Nanobody substitutions against a Streptomyces Ig-like domain-containing protein

An arginine on a helix stands in the middle of this site, with small hydrophobic residues around it, a strand alongside and more arginines in a nearby loop. The target is an Ig-like domain-containing protein from Streptomyces, possibly just one domain of it, and the binder is a nanobody. All structures and effects here come from computer prediction rather than measurement.

Target sequence: MLLLLELAAHTLTDLVVWVGGKALDRSLSARRVAAFRRGETVRLRCRYRLGAQAPAMRRGTLALSRSGAELRPGGGSAGVRLAGPVSAVSGGGRGGTSLSCTAVPEGGGGTPVEVLLTTWDVELVRLVAGTVSGRR

Starting nanobody: QVQLVESGGGLVQAGGSLRLSCAASGSISSILFGGWYRQAPGKQRELVAAILGNTILKYADSVKGRFTLSRDNAKNTVYLQMNSLKPEDTAVYYCNVLADDDYWGQGTQVTVSS

Structure prediction before any mutation:
């Protein structure tokens, strides 16, 4: 009896957290999309992997504006511009949505980058992909 | 003006299948994003399925396992295969495509009778 009740309670707690997280994600994402449409710069926390050889993702911030998308490592003020082509990476689990694109430093050249967005909201992901690709 | 044209809608009995197609009336660039939305009378529009490039982003929970989103890159066309249709799938279905611009179709009616 007690073991079955504990398993049921654990399962219900996991479901509530998962459903609540999706609702919060949708709400925050809608605010960010609306802000971008008003012409504001929108900032998203992300994780990223710069270069094909990097074994682990690092924390960063993605800044979106009408002028494009910029990846800022470690929350610093200096960043690198992102460019297309953009593709989604299969296997977006509980961590969010991964996009593959190119980091273009000021001096030119391009380095592959994978960016993990902590969102599953299709409208926000669409906005990010469009901004990186230079689509309006 | 380029517009998206949906086709393949209509009336079908429950348990039946339909295939929706979405193609541009003119020239557009390569599709970055494709999505199908639906709206039943008195309800808000909802996302049914979305694809980014060649990777599926999402299916609505109510259609998982029954609907399949795909694209034909050579024809620049997006498809929605709808199997095991239910009366609650009755709605106007809208295609959305992000390419050189943001395009929407006029909608196609799908009616599932019991």
């Amino acid at each position: 009896m007690l073991l079955l009740l504990e398993l049921a309670a654990h399962t219900l707690t996991d479901l509530v957290v998962w459903v609540g997280g999706k609702a919060l994600d949708r709400s925050l994402s809608a605010r960010r999309v609306a802000a971008f449409r008003r012409g504001e710069t929108v900032r998203l926390r992300c994780r990223y992997r710069l270069g094909a050889q990097a074994p682990a993702m690092r924390r960063g911030t993605l800044a979106l504006s009408r002028s494009g998308a910029e990846l800022r490592p470690g929350g610093g003020s200096a960043g690198v511009r992102l460019a297309g082509p953009v593709s989604a990476v299969s296997g977006g689990g509980r961590g969010g949505t991964s996009l593959s694109c190119t980091a273009v430093p000021e001096g030119g050249g391009g380095t592959p980058v994978e960016v993990l967005l902590t969102t599953w909201d299709v409208e926000l992901v669409r906005l990010v992909a469009g901004t990186v690709s230079g689509r309006r | 003006q380029v517009q998206l044209v949906e086709s393949g809608g209509g009336l079908v009995q429950a348990g039946g299948s339909l295939r929706l197609s979405c193609a541009a009336s003119g020239s557009i660039s390569s599709i970055l994003f494709g999505g199908w939305y639906r709206q039943a009378p008195g309800k808000q529009r909802e996302l049914v399925a979305a694809i980014l490039g060649n990777t599926i982003l999402k299916y609505a929970d109510s259609v998982k396992g029954r609907f399949t989103l795909s694209r034909d890159n050579a024809k620049n066309t997006v498809y929605l295969q709808m199997n095991s249709l239910k009366p609650e799938d009755t709605a106007v279905y809208y295609c959305n495509v992000l390419a050189d611009d943001d395009y929407w179709g006029q909608g196609t009616q799908v009616t599932v009778s019991s």

Numbering runs sequentially along each chain, without an antibody scheme. That arginine is the target's Arg126, met at the start by the binder's Phe33 in CDR1 and Asn96, Leu98 and Asp102 in CDR3. The binder's CDR2 lies between the target's helical Val122 and its strand around Ala88. Each mutant is built on and compared with the working design, meaning the best so far.

1. With Leu32→Asn in CDR1 and Asn54→Gly in CDR2, binding is expected to decrease. The binder's Leu32 rests against the target's Ala129 and Arg135, and asparagine trades this for a hydrogen bond to the target's Ser133. The binder's Leu98 also leaves the target's Arg126. Position 54 has no steady contact either way, so lost hydrophobic packing is the likelier cause.

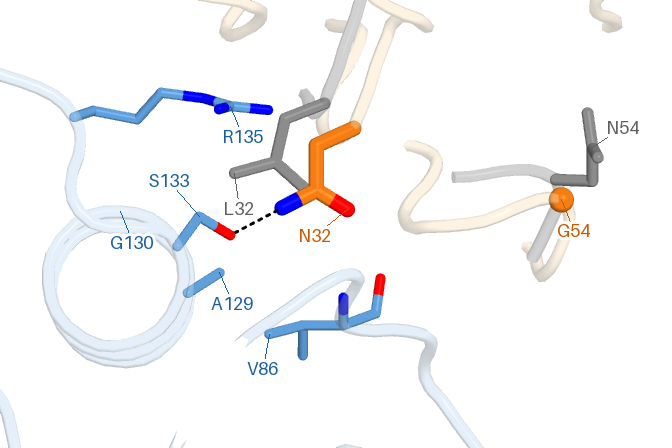
Leu32→Asn and Asn54→Gly with the target's Ala129, Ser133 and Arg135; in close-ups, old side chains are gray, new ones orange and target residues blue. Dashes in these pictures mark polar contacts in a single prediction; some don't hold up in repeat predictions, and the text doesn't count them.

2. The CDR3 mutant Leu98→Ile, Asp101→Leu is predicted to bind far worse. Isoleucine still lies against the target's Arg126, and the binder's Leu101 grazes the target's Arg136 where aspartate had no steady partner. These small contact changes do not explain so large a drop.

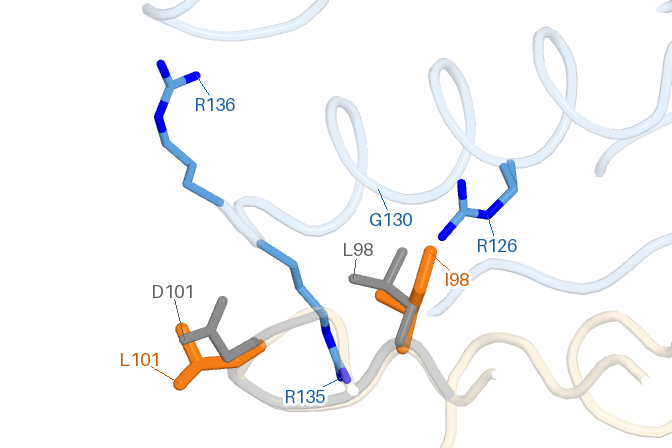
Leu98→Ile and Asp101→Leu with the target's Arg126, Arg135 and Arg136.

3. Ser30→Val in CDR1 and Leu52→Gly in CDR2 make predicted binding much weaker, and the binder can no longer be placed reliably. Its Ser30 only brushes the target's Arg135, but its Leu52 spans the target's Ala88 and Ala129, linking strand and helix. Glycine would leave that space empty, though valine may share the blame.

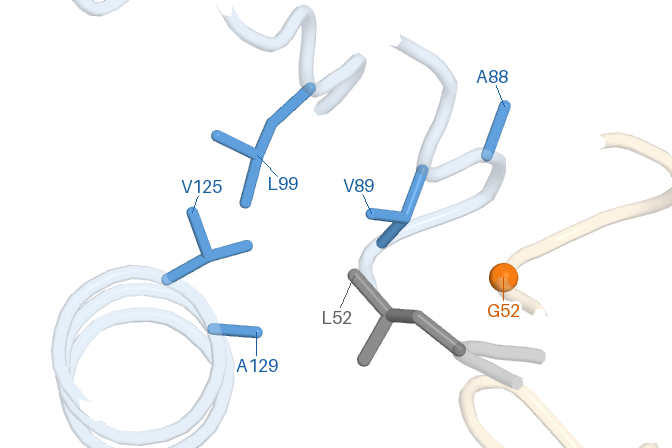
Leu52→Gly with the target's Ala88, Val125 and Ala129.

4. Consider Phe33→Trp, Gly53→Thr and Asp101→Gly, one in each CDR. Predicted affinity is raised, and this becomes the working design. Tryptophan keeps phenylalanine's contacts with the target's Val122 and Arg126 while offering a broader ring. Threonine gives a previously idle position a hydrogen bond to the target's Val86 backbone and contact with its Ser87. Position 101 has no steady partner before or after. The larger ring and the new hold on the strand are both plausible contributors, but neither is isolated.

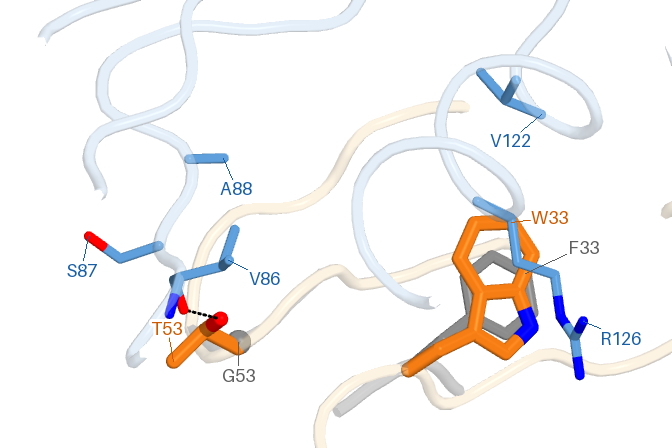
Phe33→Trp and Gly53→Thr with the target's Val86, Ser87, Val122 and Arg126.

5. With Asn54→Glu in CDR2 and Ala99→Asn in CDR3, the modelled complex seems more loosely bound. Binder position 54 remains without a steady contact. Position 99 goes from brushing the target's Arg135 to bonding with it through the binder's backbone, which needs no particular side chain. Meanwhile the binder's Thr53 loses its bond to the target's Val86, which may offset the gain.

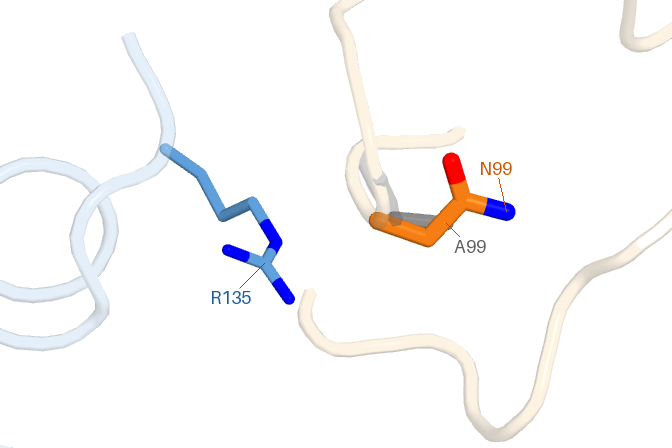
Ala99→Asn with the target's Arg135.

6. Once Leu52→Ala, Leu57→Tyr and Asp102→Gly are made, binding is expected to fall sharply, with no trustworthy docking arrangement. In the working design, these binder residues respectively bridge the target's Ala88 and Ala129, sit against its Gly91 and Val122, and form a salt bridge with its Arg126. Shrinking the first, enlarging the second or removing the charge of the third could each be responsible.

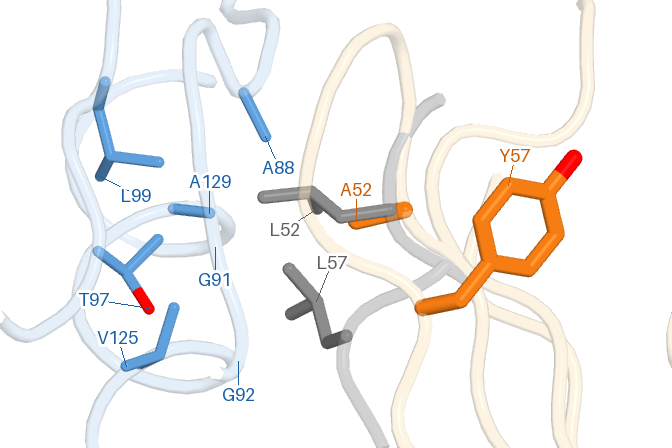
Leu57→Tyr and Leu52→Ala, laid onto the earlier design's pose, with the target's Ala88, Gly91 and Ala129.

7. The CDR1 mutant Ser30→Ala, Leu32→Gly is judged a far worse binder in the prediction, and its position on the target is uncertain. In the working design, the binder's Ser30 bonds through its backbone to the target's Arg135, which alanine could in principle also do. Glycine cannot replace leucine against the target's Ala129 and Arg135, so I suspect position 32, as in mutant 1.

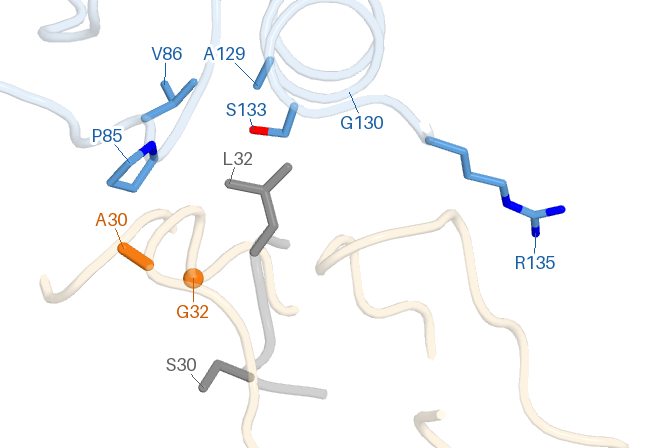
Leu32→Gly and Ser30→Ala with the target's Ala129, Ser133 and Arg135.

8. Asn96→Asp and Leu98→Met, both in CDR3, make computed binding weaker. Aspartate turns a hydrogen bond with the target's Arg126 into a salt bridge. Methionine keeps the target's Arg126 and Arg135 but exchanges Arg136 for Gly130, and the binder's Thr53 loses its bond to the target's Val86. Since the binder's Asp102 already pairs with that central arginine, another acid may add little.

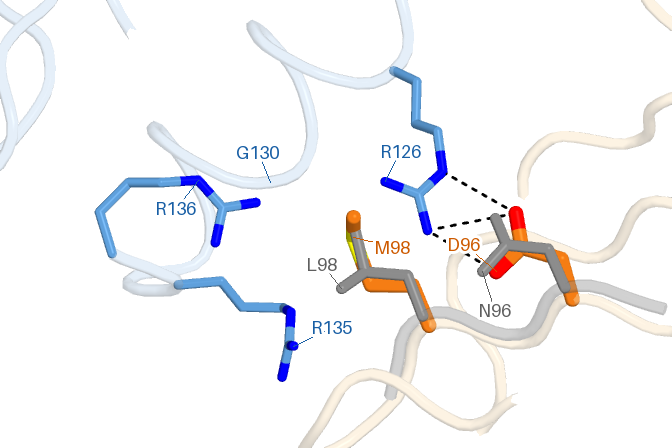
Leu98→Met and Asn96→Asp with the target's Arg126, Gly130, Arg135 and Arg136.

9. Take Ile56→Val and Lys58→Thr in CDR2, with Leu98→Val in CDR3. Predicted affinity is greatly lowered. Binder position 56 still just skims the target's Gly91. Threonine keeps contact with the target's Val122 and removes a positive charge near its Arg26, which ought to help. However, Val98 hardly reaches the target arginines that leucine lay against, and the binder's Thr53 loses its backbone partner. The shorter side chain at 98 looks the likeliest cause.

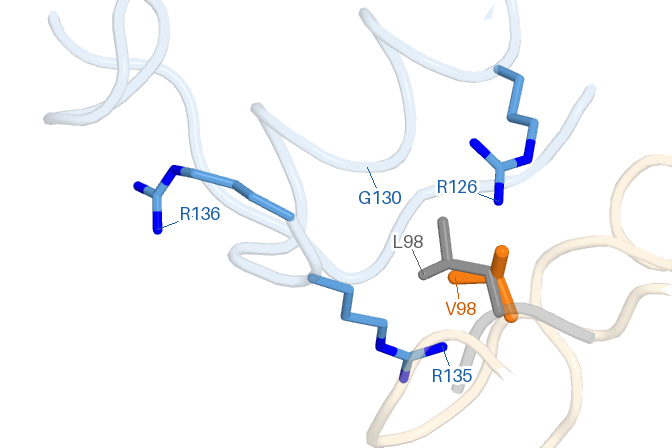
Leu98→Val with the target's Arg126, Arg135 and Arg136.

10. With Thr53→Leu, Ile56→Gln and Asp102→Tyr, the predicted complex seems far more loosely bound and has no dependable geometry. The binder's Ile56 is marginal, only skimming the target's Gly91. The other substitutions remove the hydroxyl beside the target's Val86 backbone and the charge paired with its Arg126, so either could be costly.

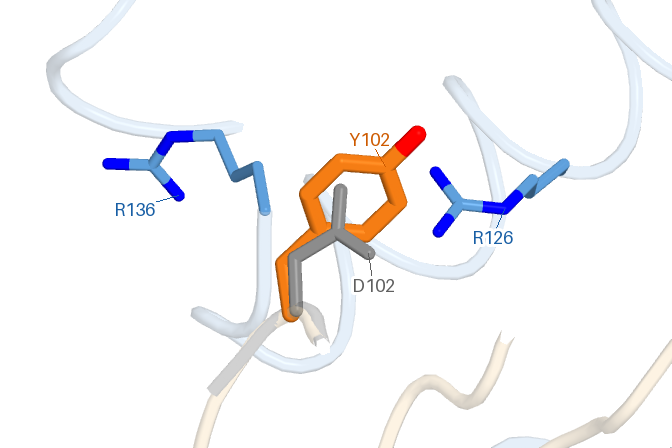
Asp102→Tyr, laid onto the earlier design's pose, with the target's Arg126 and Arg136.

11. Given Leu32→Asp, Trp33→Phe and Lys58→Glu, binding is expected to decrease steeply. Aspartate, like asparagine earlier, abandons the target's Ala129 and Arg135 for a hydrogen bond to its Ser133. Phenylalanine retains the target's Val122 and Arg126, and glutamate turns repulsion from its Arg26 into a salt bridge. The binder's Leu52 also loses the target's Ala129, and its Thr55 loses a bond to the target's Ala88 backbone. A favorable charge pair apparently cannot cover these losses.

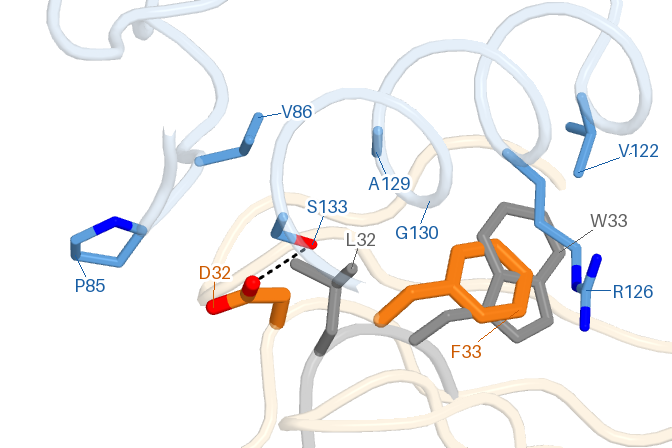
Leu32→Asp and Trp33→Phe with the target's Val122, Arg126, Ala129 and Ser133.

12. The mutant Ser29→Thr, Leu52→Arg, Ile56→Val is predicted to bind far worse, and no binding mode emerges clearly. The binder's Ser29 and Ile56 make only glancing contact, with the target's Arg135 and Gly91 respectively. Arginine at 52 would put a long, charged side chain between the target's Ala88 and Ala129. Together with the glycine and alanine mutants, this suggests that the gap suits a medium-sized hydrophobic residue.

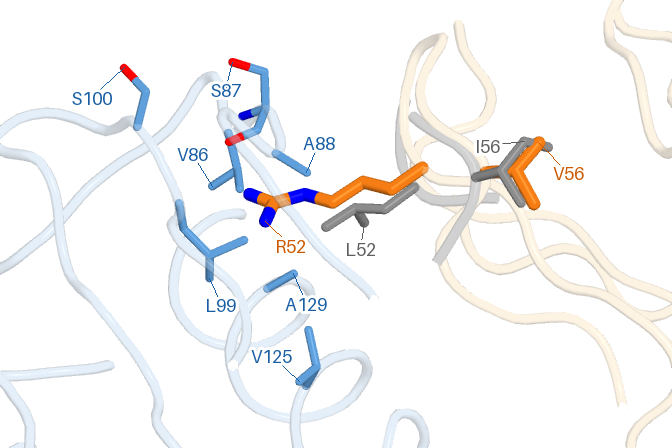
Leu52→Arg and Ile56→Val, laid onto the earlier design's pose, with the target's Ala88, Val125 and Ala129.

13. Thr55→Val and Lys58→Glu, both in CDR2, make predicted binding stronger, and both are carried forward. Valine gives up threonine's hydrogen bond to the target's Ala88 backbone but lies along its Ala88, Ser90 and Gly91. The binder's Thr53 takes over that bond, leaving the target's Val86, which the binder's Leu32 now touches. Glutamate stays against the target's Val122 and ends the repulsion from its Arg26, though no salt bridge appears here and the binder's Lys64 comes near the target's Lys22. Broader packing and better charge matching may both contribute.

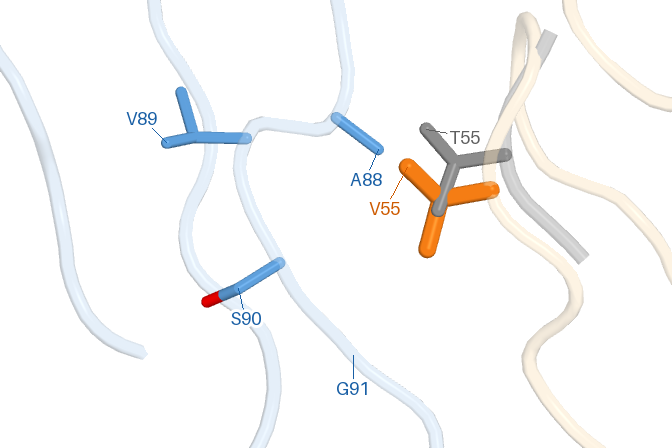
Thr55→Val with the target's Ala88, Val89, Ser90 and Gly91.

14. Consider Thr53→Val, Ala99→Asn and Asp102→Glu. Computed affinity is lowered considerably. Binder position 99 keeps its backbone bond to the target's Arg135, and glutamate keeps the salt bridge to its Arg126. Valine has threonine's shape without the hydroxyl, so it loses the bond to the target's Ala88 and touches Val86 and Val89 there instead. The binder's Leu52 and Val55 also shift from the target's Ala88 to its Val89, suggesting that the hydroxyl helps align CDR2 on the strand.

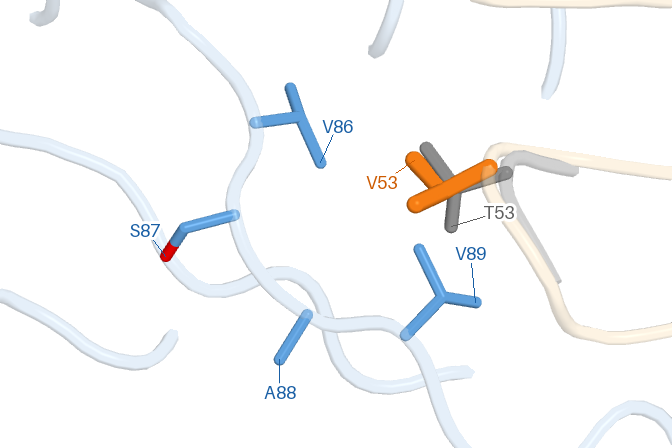
Thr53→Val with the target's Val86, Ser87, Ala88 and Val89.

15. With Leu57→Tyr, Glu58→Ser and Leu98→Gly, the modelled complex seems much looser, and the binder's placement is unresolved. Tyrosine may crowd the space leucine fills between the target's Gly91 and Val122. Serine drops the negative charge beside that valine, and glycine removes the side chain lying against the target's Arg126 and Arg135. Their shares cannot be separated.

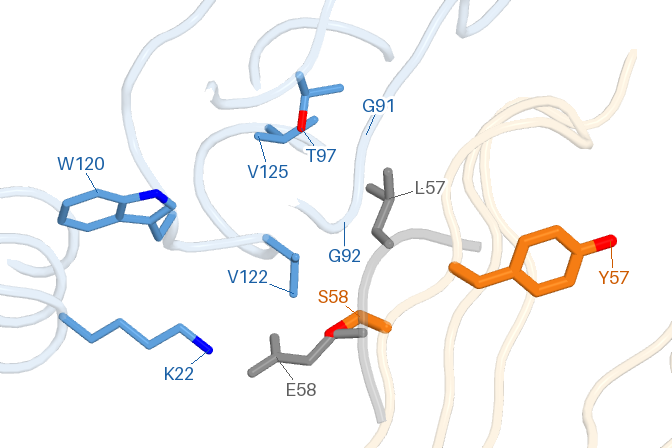
Leu57→Tyr and Glu58→Ser, laid onto the earlier design's pose, with the target's Lys22, Gly91 and Val122.

16. Once Ser29→Asp in CDR1 and Asn54→Glu in CDR2 are made, binding is expected to increase, and this becomes the working design. Binder position 29 still only brushes the target's Arg135, and 54 has no steady partner, so direct contacts do not explain the gain. Longer-range attraction to an arginine-rich target is possible, although Asn54→Glu was also part of mutant 5, so extra negative charge is no guarantee.

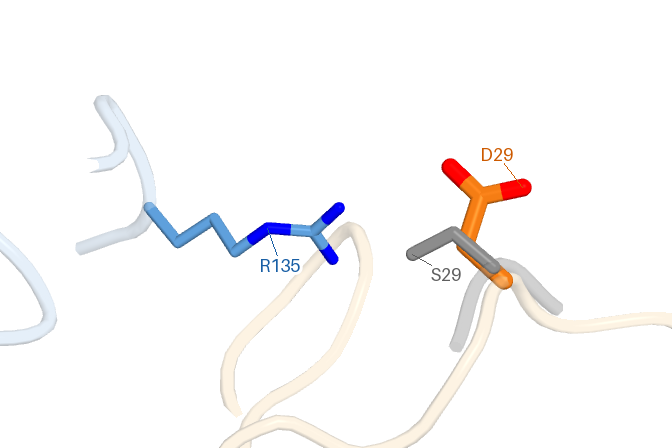
Ser29→Asp with the target's Arg135.

17. The mutant Ser30→Ile, Leu57→Phe is judged far worse in predicted binding and cannot be docked with confidence. Phenylalanine, like tyrosine, may be too bulky for leucine's place between the target's Gly91 and Val122. The binder's Ser30 only grazes the target's Arg135, but every mutant replacing it has also fared very poorly, so it could matter too.

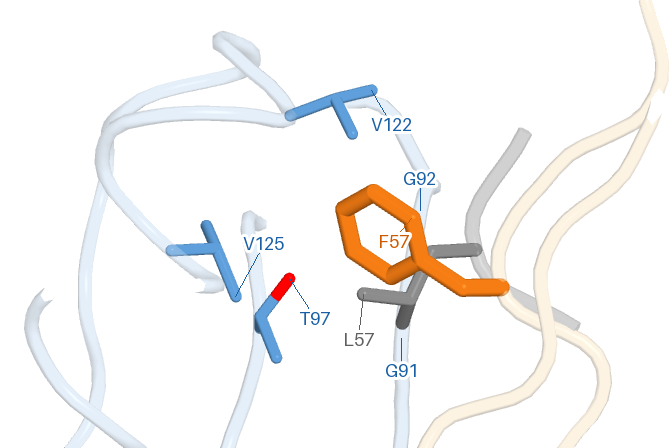
Leu57→Phe with the target's Gly91, Val122 and Val125.

The best design overall is mutant 16, carrying Ser29→Asp, Phe33→Trp, Gly53→Thr, Asn54→Glu, Thr55→Val, Lys58→Glu and Asp101→Gly. It is predicted to bind far better than the start, with a confidently modelled interface in which its Glu58 does form a salt bridge with the target's Arg26.

Final nanobody: QVQLVESGGGLVQAGGSLRLSCAASGSIDSILWGGWYRQAPGKQRELVAAILTEVILEYADSVKGRFTLSRDNAKNTVYLQMNSLKPEDTAVYYCNVLADGDYWGQGTQVTVSS

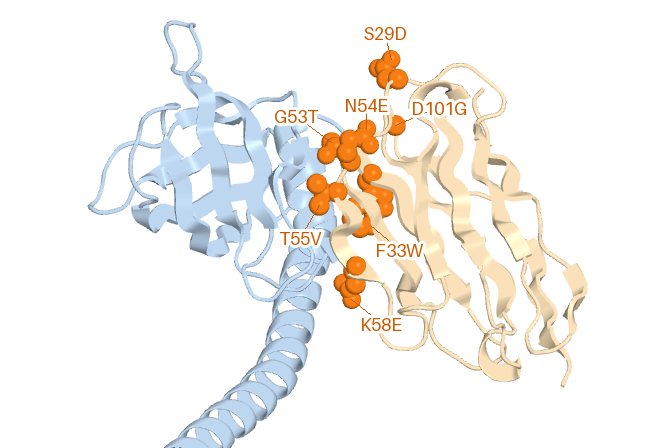
The whole final complex, with the target pale blue, the binder pale orange and side chains that differ from the start as orange spheres.

So what does this target want? Since substitutions came in groups, these preferences are inferences. Around the target's Arg126, the predictions favor a binder with an aromatic at 33 (tryptophan in the best design), asparagine at 96, leucine at 98 and aspartate at 102. They favor leucine at binder positions 32 and 52, covering the target's Ala129, and at 57, against its Gly91 and Val122. Along the target's strand they favor threonine at 53 to bond with the backbone and valine at 55 for packing. Glutamate at 58 suits the target's Arg26, and the framework's Tyr37, never varied, bonds to the target's Glu123.

The predictions disfavor polar residues or glycine at binder position 32, tiny or charged ones at 52, aromatics at 57, loss of the hydroxyl at 53, and every replacement tried at 30, 98 and 102. Acids at the rim may help, but a new hydrogen bond or salt bridge appears to be a poor trade for a well-fitted leucine.